Side-chain swaps in an antibody Fv against a Rhodobacterales heat shock protein

The target is a heat shock protein from Rhodobacterales, whose residues appear without a prefix: MSDSPAQIRLDKWLWHARFFKTRTLSAKTVSGGHVRVNGTKVGKPAHKVGVGDTLTFAQGRDIRVVRVVAPGERRGPAPEAQQLYDDLTPIKDSVPRSPRYEGKGRPDKKERRQIQLFKSGPLE

The starting antibody Fv has heavy (H:) and light (L:) chains, each numbered sequentially: VH: EVQLQQSGPELVKPGASVKMSCKASGYTRTNYLIHWVKQKPGQGLEWIGYIVTGYGYSKYNEKFKGKATLTSDKSSSTAYMELSSLTSEDSAVYYCARESKEYYWGQGTLVTVSA VL: DIVMTQSPATLSVTPGDRVSLSCRASQSIYLLVHWYRQKSHESPRLLIKYAYDLESGIPSRFSGSGSGSDFTLSINSVEPEDVGVYYCQNVGPSTWTFGSGTKLEIK

The predicted pose of the binder on its target:
């Protein structure tokens, strides 16, 4: 393979990969400051990303970490979308539900730290 | 469970080339990153580059451009690194590593460059 | 490139001590740091992902902290099997960089 990998808009890629149901929601997530590219907050939905970039973003209550491995041609079915990235999000096995009850309704210590660090990151 | 099995040790002469392999098993994805890392005896870890195996794209640490060449064979789930124009400075253990949510390192390939 | 600076270079301790190993990135990398331990003649073993996430099978005496550019690996009660070289790694941008390592020794 001699060609450099294509770059793609961040909002479009997130939509191709099926992290958000619509382009509009994807764009709002980016413009709302909820996405980092290689650790740096990005506010422009049109920001270009490509193979090798690490994306960190909020999806509902979860923080996702993914490595872009292909730009994608379209928003395809889920198995196709999953081939566009490596999911680097840690598998967080909390203790079984019964043991965790004593912390019910609160994020555990690790979740609180991740949420705090994501929200308080420097403007860049 | 994913494992990375690297090829065995190599004893080579200065000026020659060597090609080593890193075979992934227990995994069926076609697009994934394999990183390569150099470690000289008693020294730290030095990133060489990565290859996206299914996509074929490679990226190199500038220091290793012209020294290392990364390729892959999708059908056998094997990544390769070739080192050219070997000198004693290339004597090291070379690791491959799989970047995924379950990080894996190969066992390393020892390359010894000796006259 | 982002330079990862580890300190101290060598740390000599008594079993049971609490120790902290420092890693500083030359620019902010958010939480995108991993920590490894490498024992003599072995491959590096991942201990902590993304500054905080303890890898499966790693004892709970290990923990990570920090964000942005300053990161710490802590061992709350050092055991003899913890001897080795500890590396931090920047995994943010498409390139990886490693710190020079901290050697942990038992007195």
């Amino acid at each position: 393979m001699s060609d450099s990998p294509a770059q793609i808009r961040l909002d479009k890629w997130l939509w191709h990969a099926r992290f958000f149901k619509t382009r509009t929601l994807s764009a709002k997530t980016v413009s709302g400051g909820h996405v980092r590219v290689n650790g740096t907050k990005v506010g422009k939905p049109a920001h270009k990303v490509g193979v090798g970039d690490t994306l960190t973003f909020a999806q509902g209550r979860d923080i996702r970490v993914v490595r872009v491995v292909a730009p994608g041609e379209r928003r395809g079915p889920a198995p196709e979308a999953q081939q566009l990235y490596d999911d680097l999000t840690p598998i967080k096995d909390s203790v079984p539900r019964s043991p965790r009850y004593e912390g019910k309704g609160r994020p555990d210590k690790k979740e609180r730290r991740q949420i705090q660090l994501f929200k308080s990151g420097p403007l860049e | 469970e994913v494992q990375l099995q690297q090829s065995g040790p190599e004893l080579v002469k200065p000026g020659a080339s060597v090609k080593m392999s890193c075979k992934a098993s227990g995994y069926t994805r076609t697009n994934y990153l394999i990183h390569w890392v150099k470690q000289k005896p008693g020294q730290g870890l030095e990133w060489i580059g990565y290859i996206v195996t299914g996509y074929g794209y490679s990226k190199y640490n500038e220091k290793f451009k012209g020294k290392a060449t990364l390729t892959s064979d999708k059908s056998s789930s094997t990544a390769y690194m070739e080192l050219s124009s070997l000198t004693s400075e290339d004597s090291a253990v070379y690791y491959c590593a799989r970047e995924s949510k379950e990080y894996y390192w190969g066992q390393g390939t020892l390359v010894t460059v000796s006259a | 490139d982002i330079v990862m600076t580890q300190s101290p270079a060598t740390l000599s301790v008594t079993p049971g001590d609490r120790v902290s190993l420092s890693c500083r990135a030359s620019q902010s990398i958010y939480l995108l740091v991993h920590w490894y331990r490498q024992k003599s003649h072995e491959s590096p073993r991942l201990l902590i992902k993304y500054a905080y996430d303890l890898e499966s099978g790693i004892p709970s005496r290990f923990s990570g902290s920090g964000s942005g550019s300053d990161f710490t690996l802590s061992i709350n009660s050092v055991e003899p099997e913890d001897v080795g070289v500890y590396y931090c790694q920047n995994v943010g941008p498409s390139t990886w960089t490693f710190g020079s390592g901290t050697k942990l020794e038992i007195k």

Every structure and binding outcome here comes from prediction rather than measurement.

The first design applies L:Y52F to a tyrosine lying against the target's Arg113 and Leu117. Per the model, the swap probably leaves affinity about the same, so the starting Fv remains the reference, the best design so far. The phenylalanine meets Gln114 instead, and the hydroxyl appears dispensable.

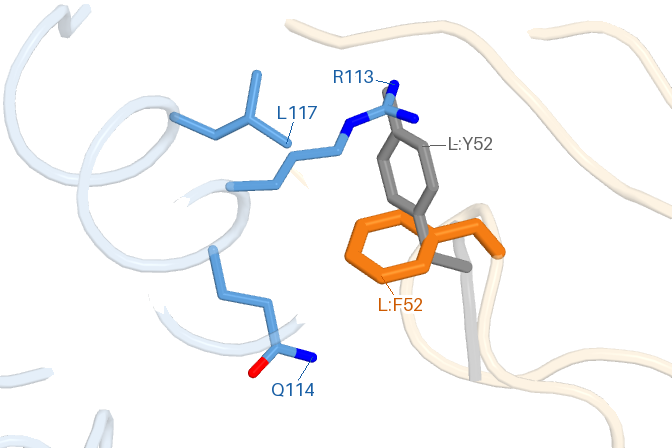
L:Y52F beside Arg113, Gln114 and Leu117, with the old side chain gray, the new one orange and target residues blue. Throughout, dashed lines are the polar contacts of just the one model drawn; a bond that most other predictions lack is treated as absent in the text.

L:L31F alters a leucine that rests on Leu117. Predicted binding goes down sharply. No reliable pose emerges, possibly because the larger, rigid ring does not fit there.

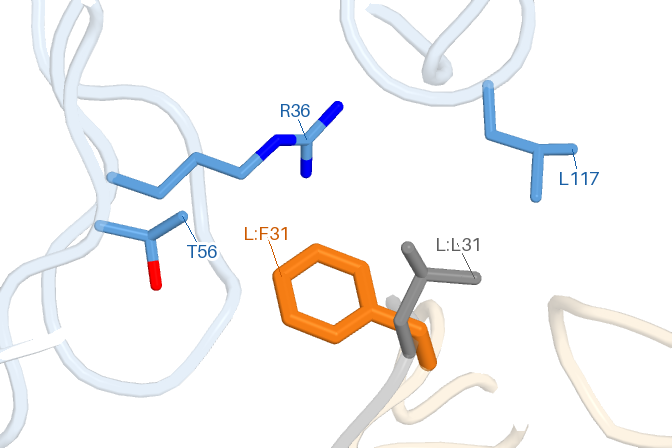
L:L31F, overlaid on the reference pose near Arg36, Thr56 and Leu117.

H:Y57A/H:E99P/L:Y30R/L:Y52L replaces H:Tyr57, which touches Pro5 and Val51; H:Glu99, salt-bridged to Arg67; L:Tyr30, against Arg36, Gly39, Thr56 and Phe118; and L:Tyr52, against Arg113 and Leu117. The Fv is now expected to bind far less readily. In a shifted pose, the alanine keeps only Pro5, the proline holds Arg67 through its backbone alone, and the arginine approaches Arg36. Lost packing, the missing salt bridge and charge repulsion may all contribute.

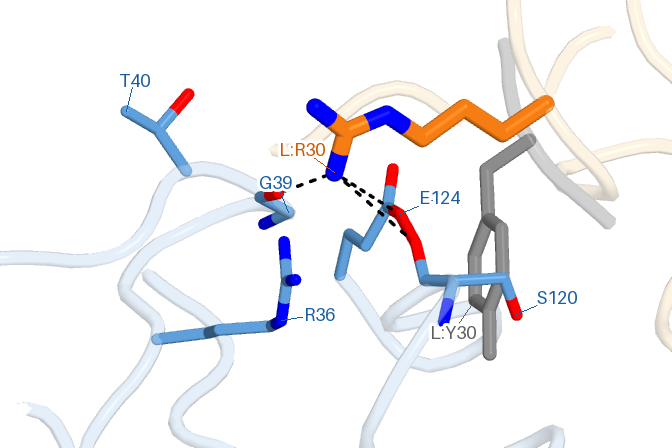
L:Y30R near Arg36, Gly39 and Ser120, with the reference overlaid on the new pose.

H:V52A/H:Y57T/L:Y50R changes a valine grazing Val51 and Val69, the tyrosine on Pro5 and Val51, and L:Tyr50, which contacts Val65 and Pro90 and hydrogen-bonds to the Leu88 backbone. Following these swaps, modelled binding is much weaker. There is no dependable pose to inspect, but smaller or charged side chains plausibly suit these nonpolar surfaces poorly.

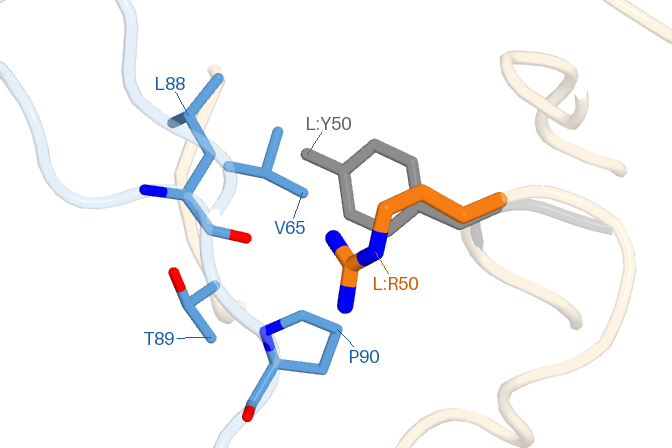
L:Y50R, overlaid on the reference pose near Val65, Leu88 and Pro90.

H:G56F/H:S100L/H:E102R/L:P93Q alters heavy-chain residues that only brush Met1, Asp87, Leu88 and Ile91, and a proline against Asn38. This design ends up with about the same predicted binding and is not kept. H:Leu100 reaches Asp86, and the L:Gln93 backbone bonds to Arg67 as L:Gly92 releases it, so gains and losses may cancel.

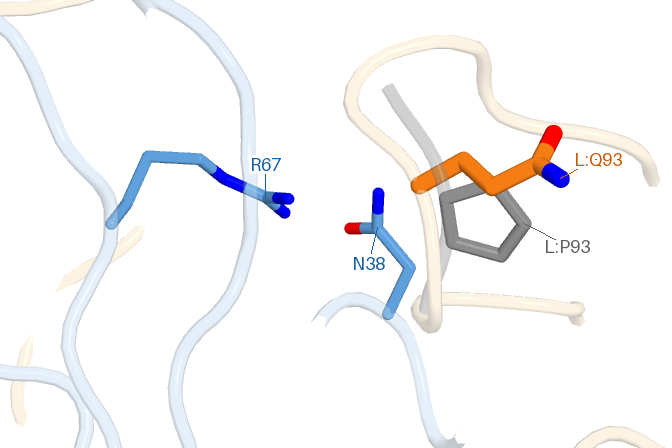
L:P93Q beside Asn38 and Arg67.

L:Y30R alone replaces the ring lying against Arg36, Gly39, Thr56 and Phe118. From what the model says, it likely diminishes binding. The pose shifts, and the arginine settles by Ser120 and Gly121, suggesting that the patch around positively charged Arg36 prefers a neutral ring.

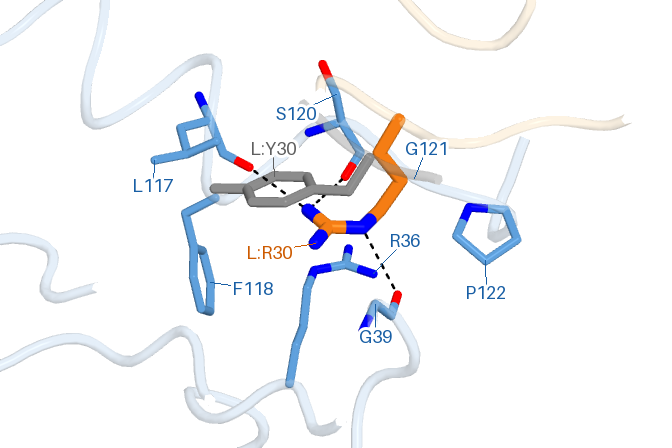
L:Y30R among Arg36, Phe118, Ser120 and Gly121.

H:N31R/L:S28R/L:V91Q/L:G92D changes an asparagine that touches Val69 and bonds to the Gln83 backbone, a serine without steady contacts, and two residues whose backbones bond to Arg67, with L:Gly92 also holding Thr54. Per the model, this probably lowers affinity. The pose moves, H:Arg31 trades Gln83 for Ala70, and L:Asp92 makes neither of the glycine's bonds. The loop may need glycine's flexibility, though that swap is not isolated.

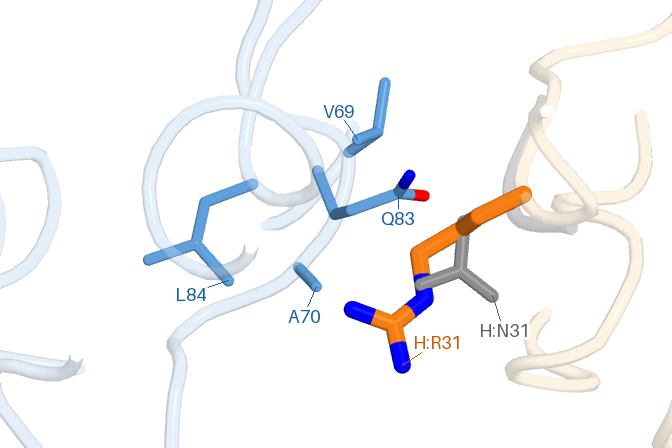
H:N31R beside Val69, Ala70 and Gln83.

H:V52M/H:S100A/L:S28N involves a valine skimming Val51 and Val69, a serine skimming Asp87 and Leu88, and a serine with no regular partner. Computed binding falls steeply. No trustworthy pose results, and such faint original contacts do not explain the loss.

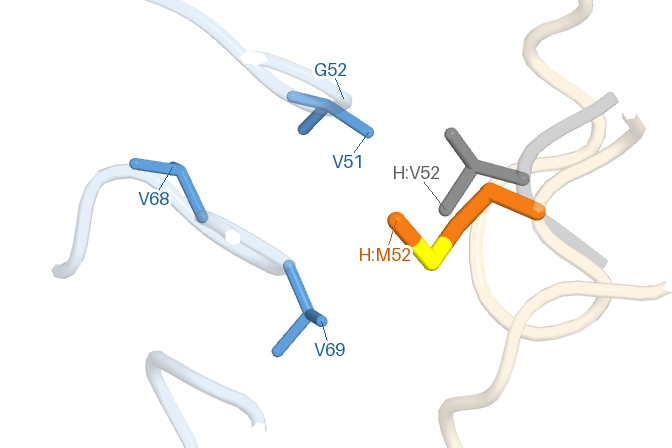
H:V52M near Val51, Gly52 and Val69.

H:Y57W enlarges the ring that sits on Pro5 and Val51. The Fv now binds more readily in the model and becomes the reference. Tryptophan keeps both partners and adds Asp3, Ser4, Ala70 and Pro71. Its broader face probably covers this largely nonpolar patch more fully, outweighing a lost salt bridge between L:Asp53 and Lys110.

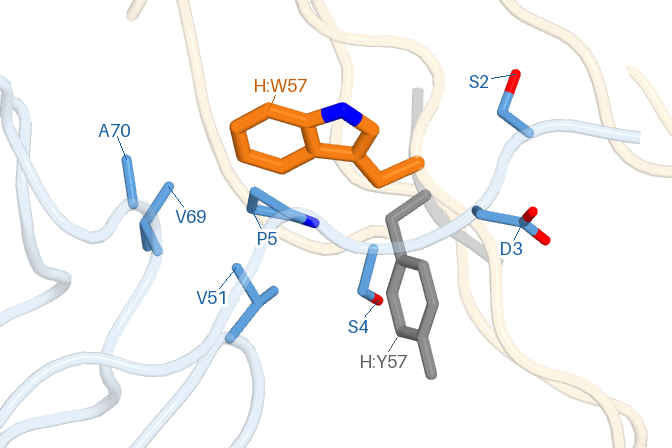
H:Y57W among Asp3, Ser4, Pro5, Val51 and Ala70.

H:K101S/L:P93S/L:S94G replaces a lysine that salt-bridges Asp87 and touches Ile91, the proline on Asn38, and a serine against Gly52 and Arg67. Following these swaps, the Fv is predicted to bind more strongly, and all three join H:Y57W in the reference. H:Ser101 and L:Gly94 retain backbone bonds to Asp87 and Gly52, respectively, while L:Ser93 takes over the Arg67 bond from L:Gly92. Smaller, more flexible residues may help these backbones settle.

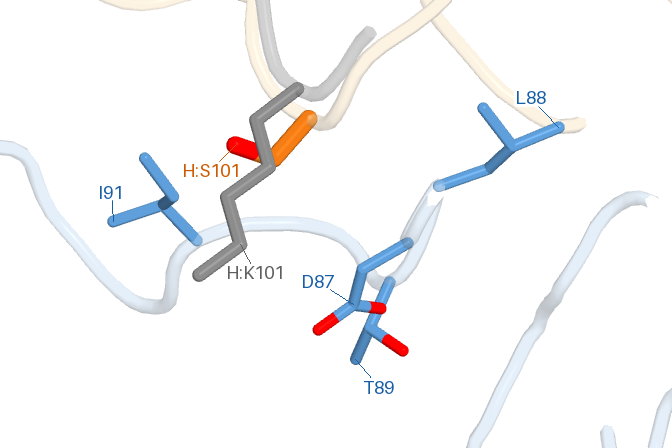
H:K101S beside Asp87, Leu88 and Ile91.

H:N31S/H:L33I/H:Y55E/L:Y30F alters the asparagine bonded to Gln83, a leucine on Arg67 and Val69, a tyrosine on Val69 and Ala70, and L:Tyr30, here hydrogen-bonded to the Phe118 backbone. The design ends up binding worse in the prediction. Isoleucine preserves the leucine's contacts, but the Gln83 and Phe118 bonds disappear and H:Glu55 finds no lasting partner, perhaps because a charge suits that nonpolar surface poorly.

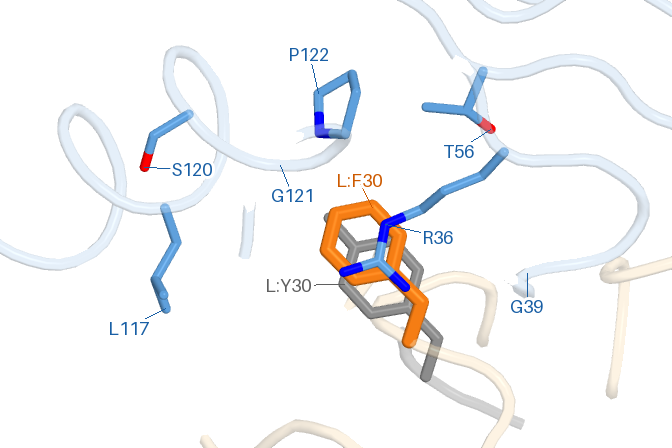
L:Y30F near Arg36, Gly39 and Thr56.

H:Y32H/H:Y55I/L:Y30F exchanges three tyrosines: one brushing Val69 and Asp86, one on Val69 and Ala70, and one against Arg36, Gly39 and Phe118. The model indicates that this likely diminishes binding greatly. The pose shifts, neither new heavy-chain residue engages steadily, and L:Phe30 moves to Pro79, Glu80 and Gln83. Losing the H:Tyr55 ring may remove an anchor.

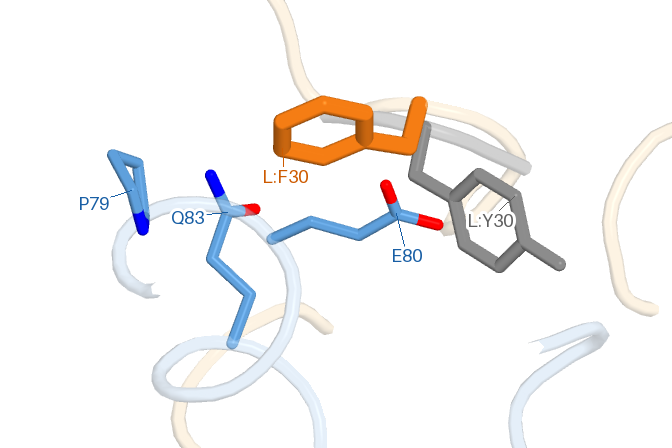
L:Y30F near Pro79, Glu80 and Gln83, with the reference overlaid on the new pose.

H:Y50W/H:E99Y/H:E102Y/L:K49M changes a tyrosine bonded to the Val51 backbone, the glutamate paired with Arg67, a glutamate on Ile91, and a lysine grazing Pro90 and Ile91. Per the model, affinity probably drops a long way. Although L:Met49 rests on Pro90, H:Trp50 lacks the hydrogen bond, H:Tyr102 leaves Ile91, and the Arg67 salt bridge is gone. The lost polar interactions are a plausible cause.

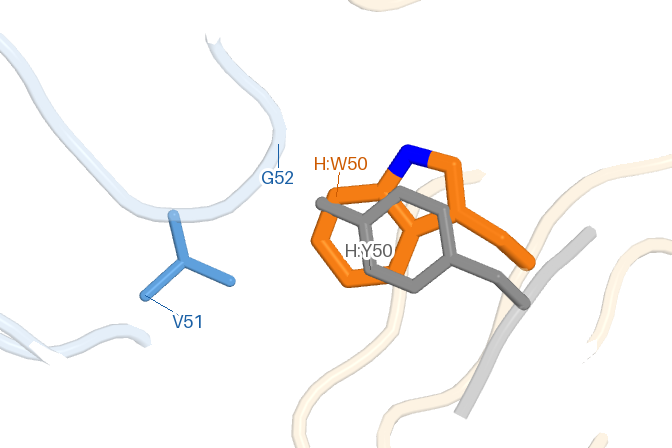
H:Y50W beside Val51 and Gly52.

L:Y30F/L:L31K/L:Y52N/L:G92I replaces the tyrosine by Arg36 and Phe118, two residues lacking steady contacts in this reference, and the glycine bonded to Thr54. Expected binding goes down heavily. Without a credible pose the cause is uncertain, though branched isoleucine may distort the loop where glycine stood.

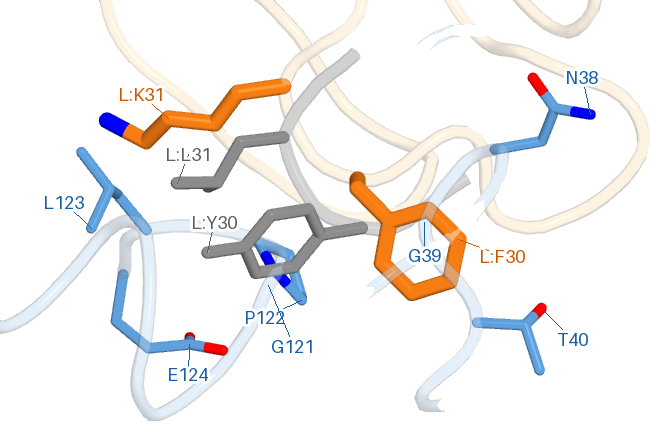
L:Y30F/L:L31K near Asn38, Gly39, Pro122 and Glu124.

H:L33S/H:Y55L/H:G56D/L:Y30F alters the leucine on Arg67 and Val69, the tyrosine on Val69 and Ala70, a glycine brushing Ser2, and the tyrosine by Arg36. The Fv is now predicted to bind less readily. It docks differently, with H:Ser33 keeping only Arg67, H:Leu55 on Thr54 and L:Phe30 by Pro79. Reduced packing around Val69 may permit this rearrangement.

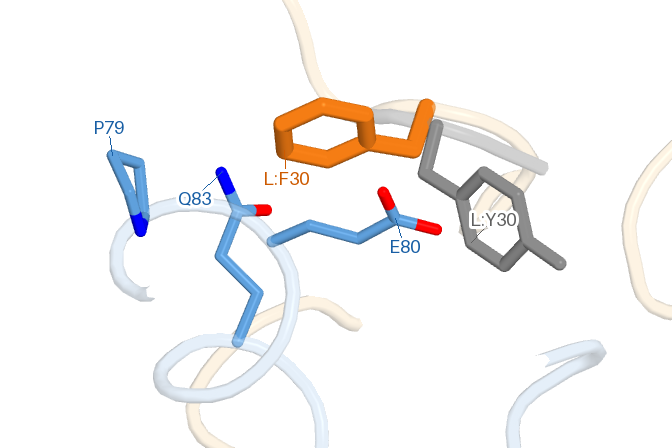
L:Y30F beside Pro79, Glu80 and Gln83, with the reference superimposed on the new pose.

H:Y32H/H:G54R/H:S100G/L:Y30F changes the tyrosine grazing Val69 and Asp86, a glycine without a steady partner, the serine skimming Asp87 and Leu88, and the tyrosine against Arg36, Gly39 and Phe118. Following these swaps, modelled binding is stronger, and all four are kept. L:Phe30 retains those three neighbours, H:Arg54 just reaches Gln83, and the L:Val91 backbone gains a bond to Thr54, while H:Arg98 loses its salt bridge to Asp86. These contacts do not clearly explain the gain, but L:Y30F and H:Y32H are evidently tolerated in this combination.

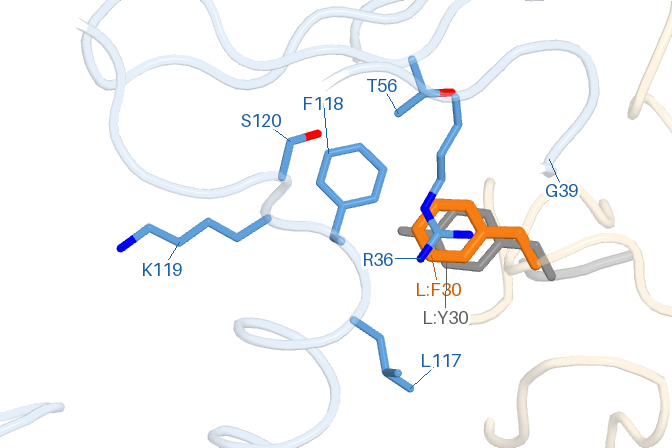
L:Y30F among Arg36, Gly39 and Phe118.

This design is the best overall, with a confidently modelled interface and far better predicted binding than the start. It carries H:Y32H/H:G54R/H:Y57W/H:S100G/H:K101S and L:Y30F/L:P93S/L:S94G: VH: EVQLQQSGPELVKPGASVKMSCKASGYTRTNHLIHWVKQKPGQGLEWIGYIVTRYGWSKYNEKFKGKATLTSDKSSSTAYMELSSLTSEDSAVYYCAREGSEYYWGQGTLVTVSA VL: DIVMTQSPATLSVTPGDRVSLSCRASQSIFLLVHWYRQKSHESPRLLIKYAYDLESGIPSRFSGSGSGSDFTLSINSVEPEDVGVYYCQNVGSGTWTFGSGTKLEIK

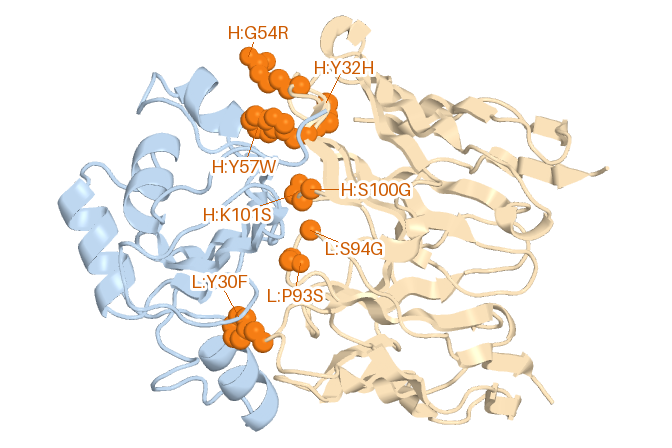
The whole final complex, with the target pale blue, the binder pale orange and side chains that differ from the start as orange spheres.

The predictions favor broad aromatic cover of the target's nonpolar patches. The clearest case is H:Trp57 over Pro5, Val51, Ala70 and Pro71, the only gain traced to a single swap. The favored interface also keeps H:Tyr50 on Val51, H:Tyr55 on Ala70, aliphatic H:Leu33 and H:Val52 on Val69, L:Tyr50 on Val65 and Pro90, and a neutral ring at L:30 beside Arg36. Its polar contacts pair acidic H:Glu99 with Arg67 and let the small residues L:Gly92, L:Ser93, L:Gly94 and H:Ser101 bond through their backbones to Thr54, Arg67, Gly52 and Asp87, respectively.

The predictions argue directly against arginine at L:30 and phenylalanine at L:31. They also discourage replacing H:Val52, H:Tyr55, H:Glu99 or L:Gly92, or shrinking H:57, although that evidence comes only from combined swaps.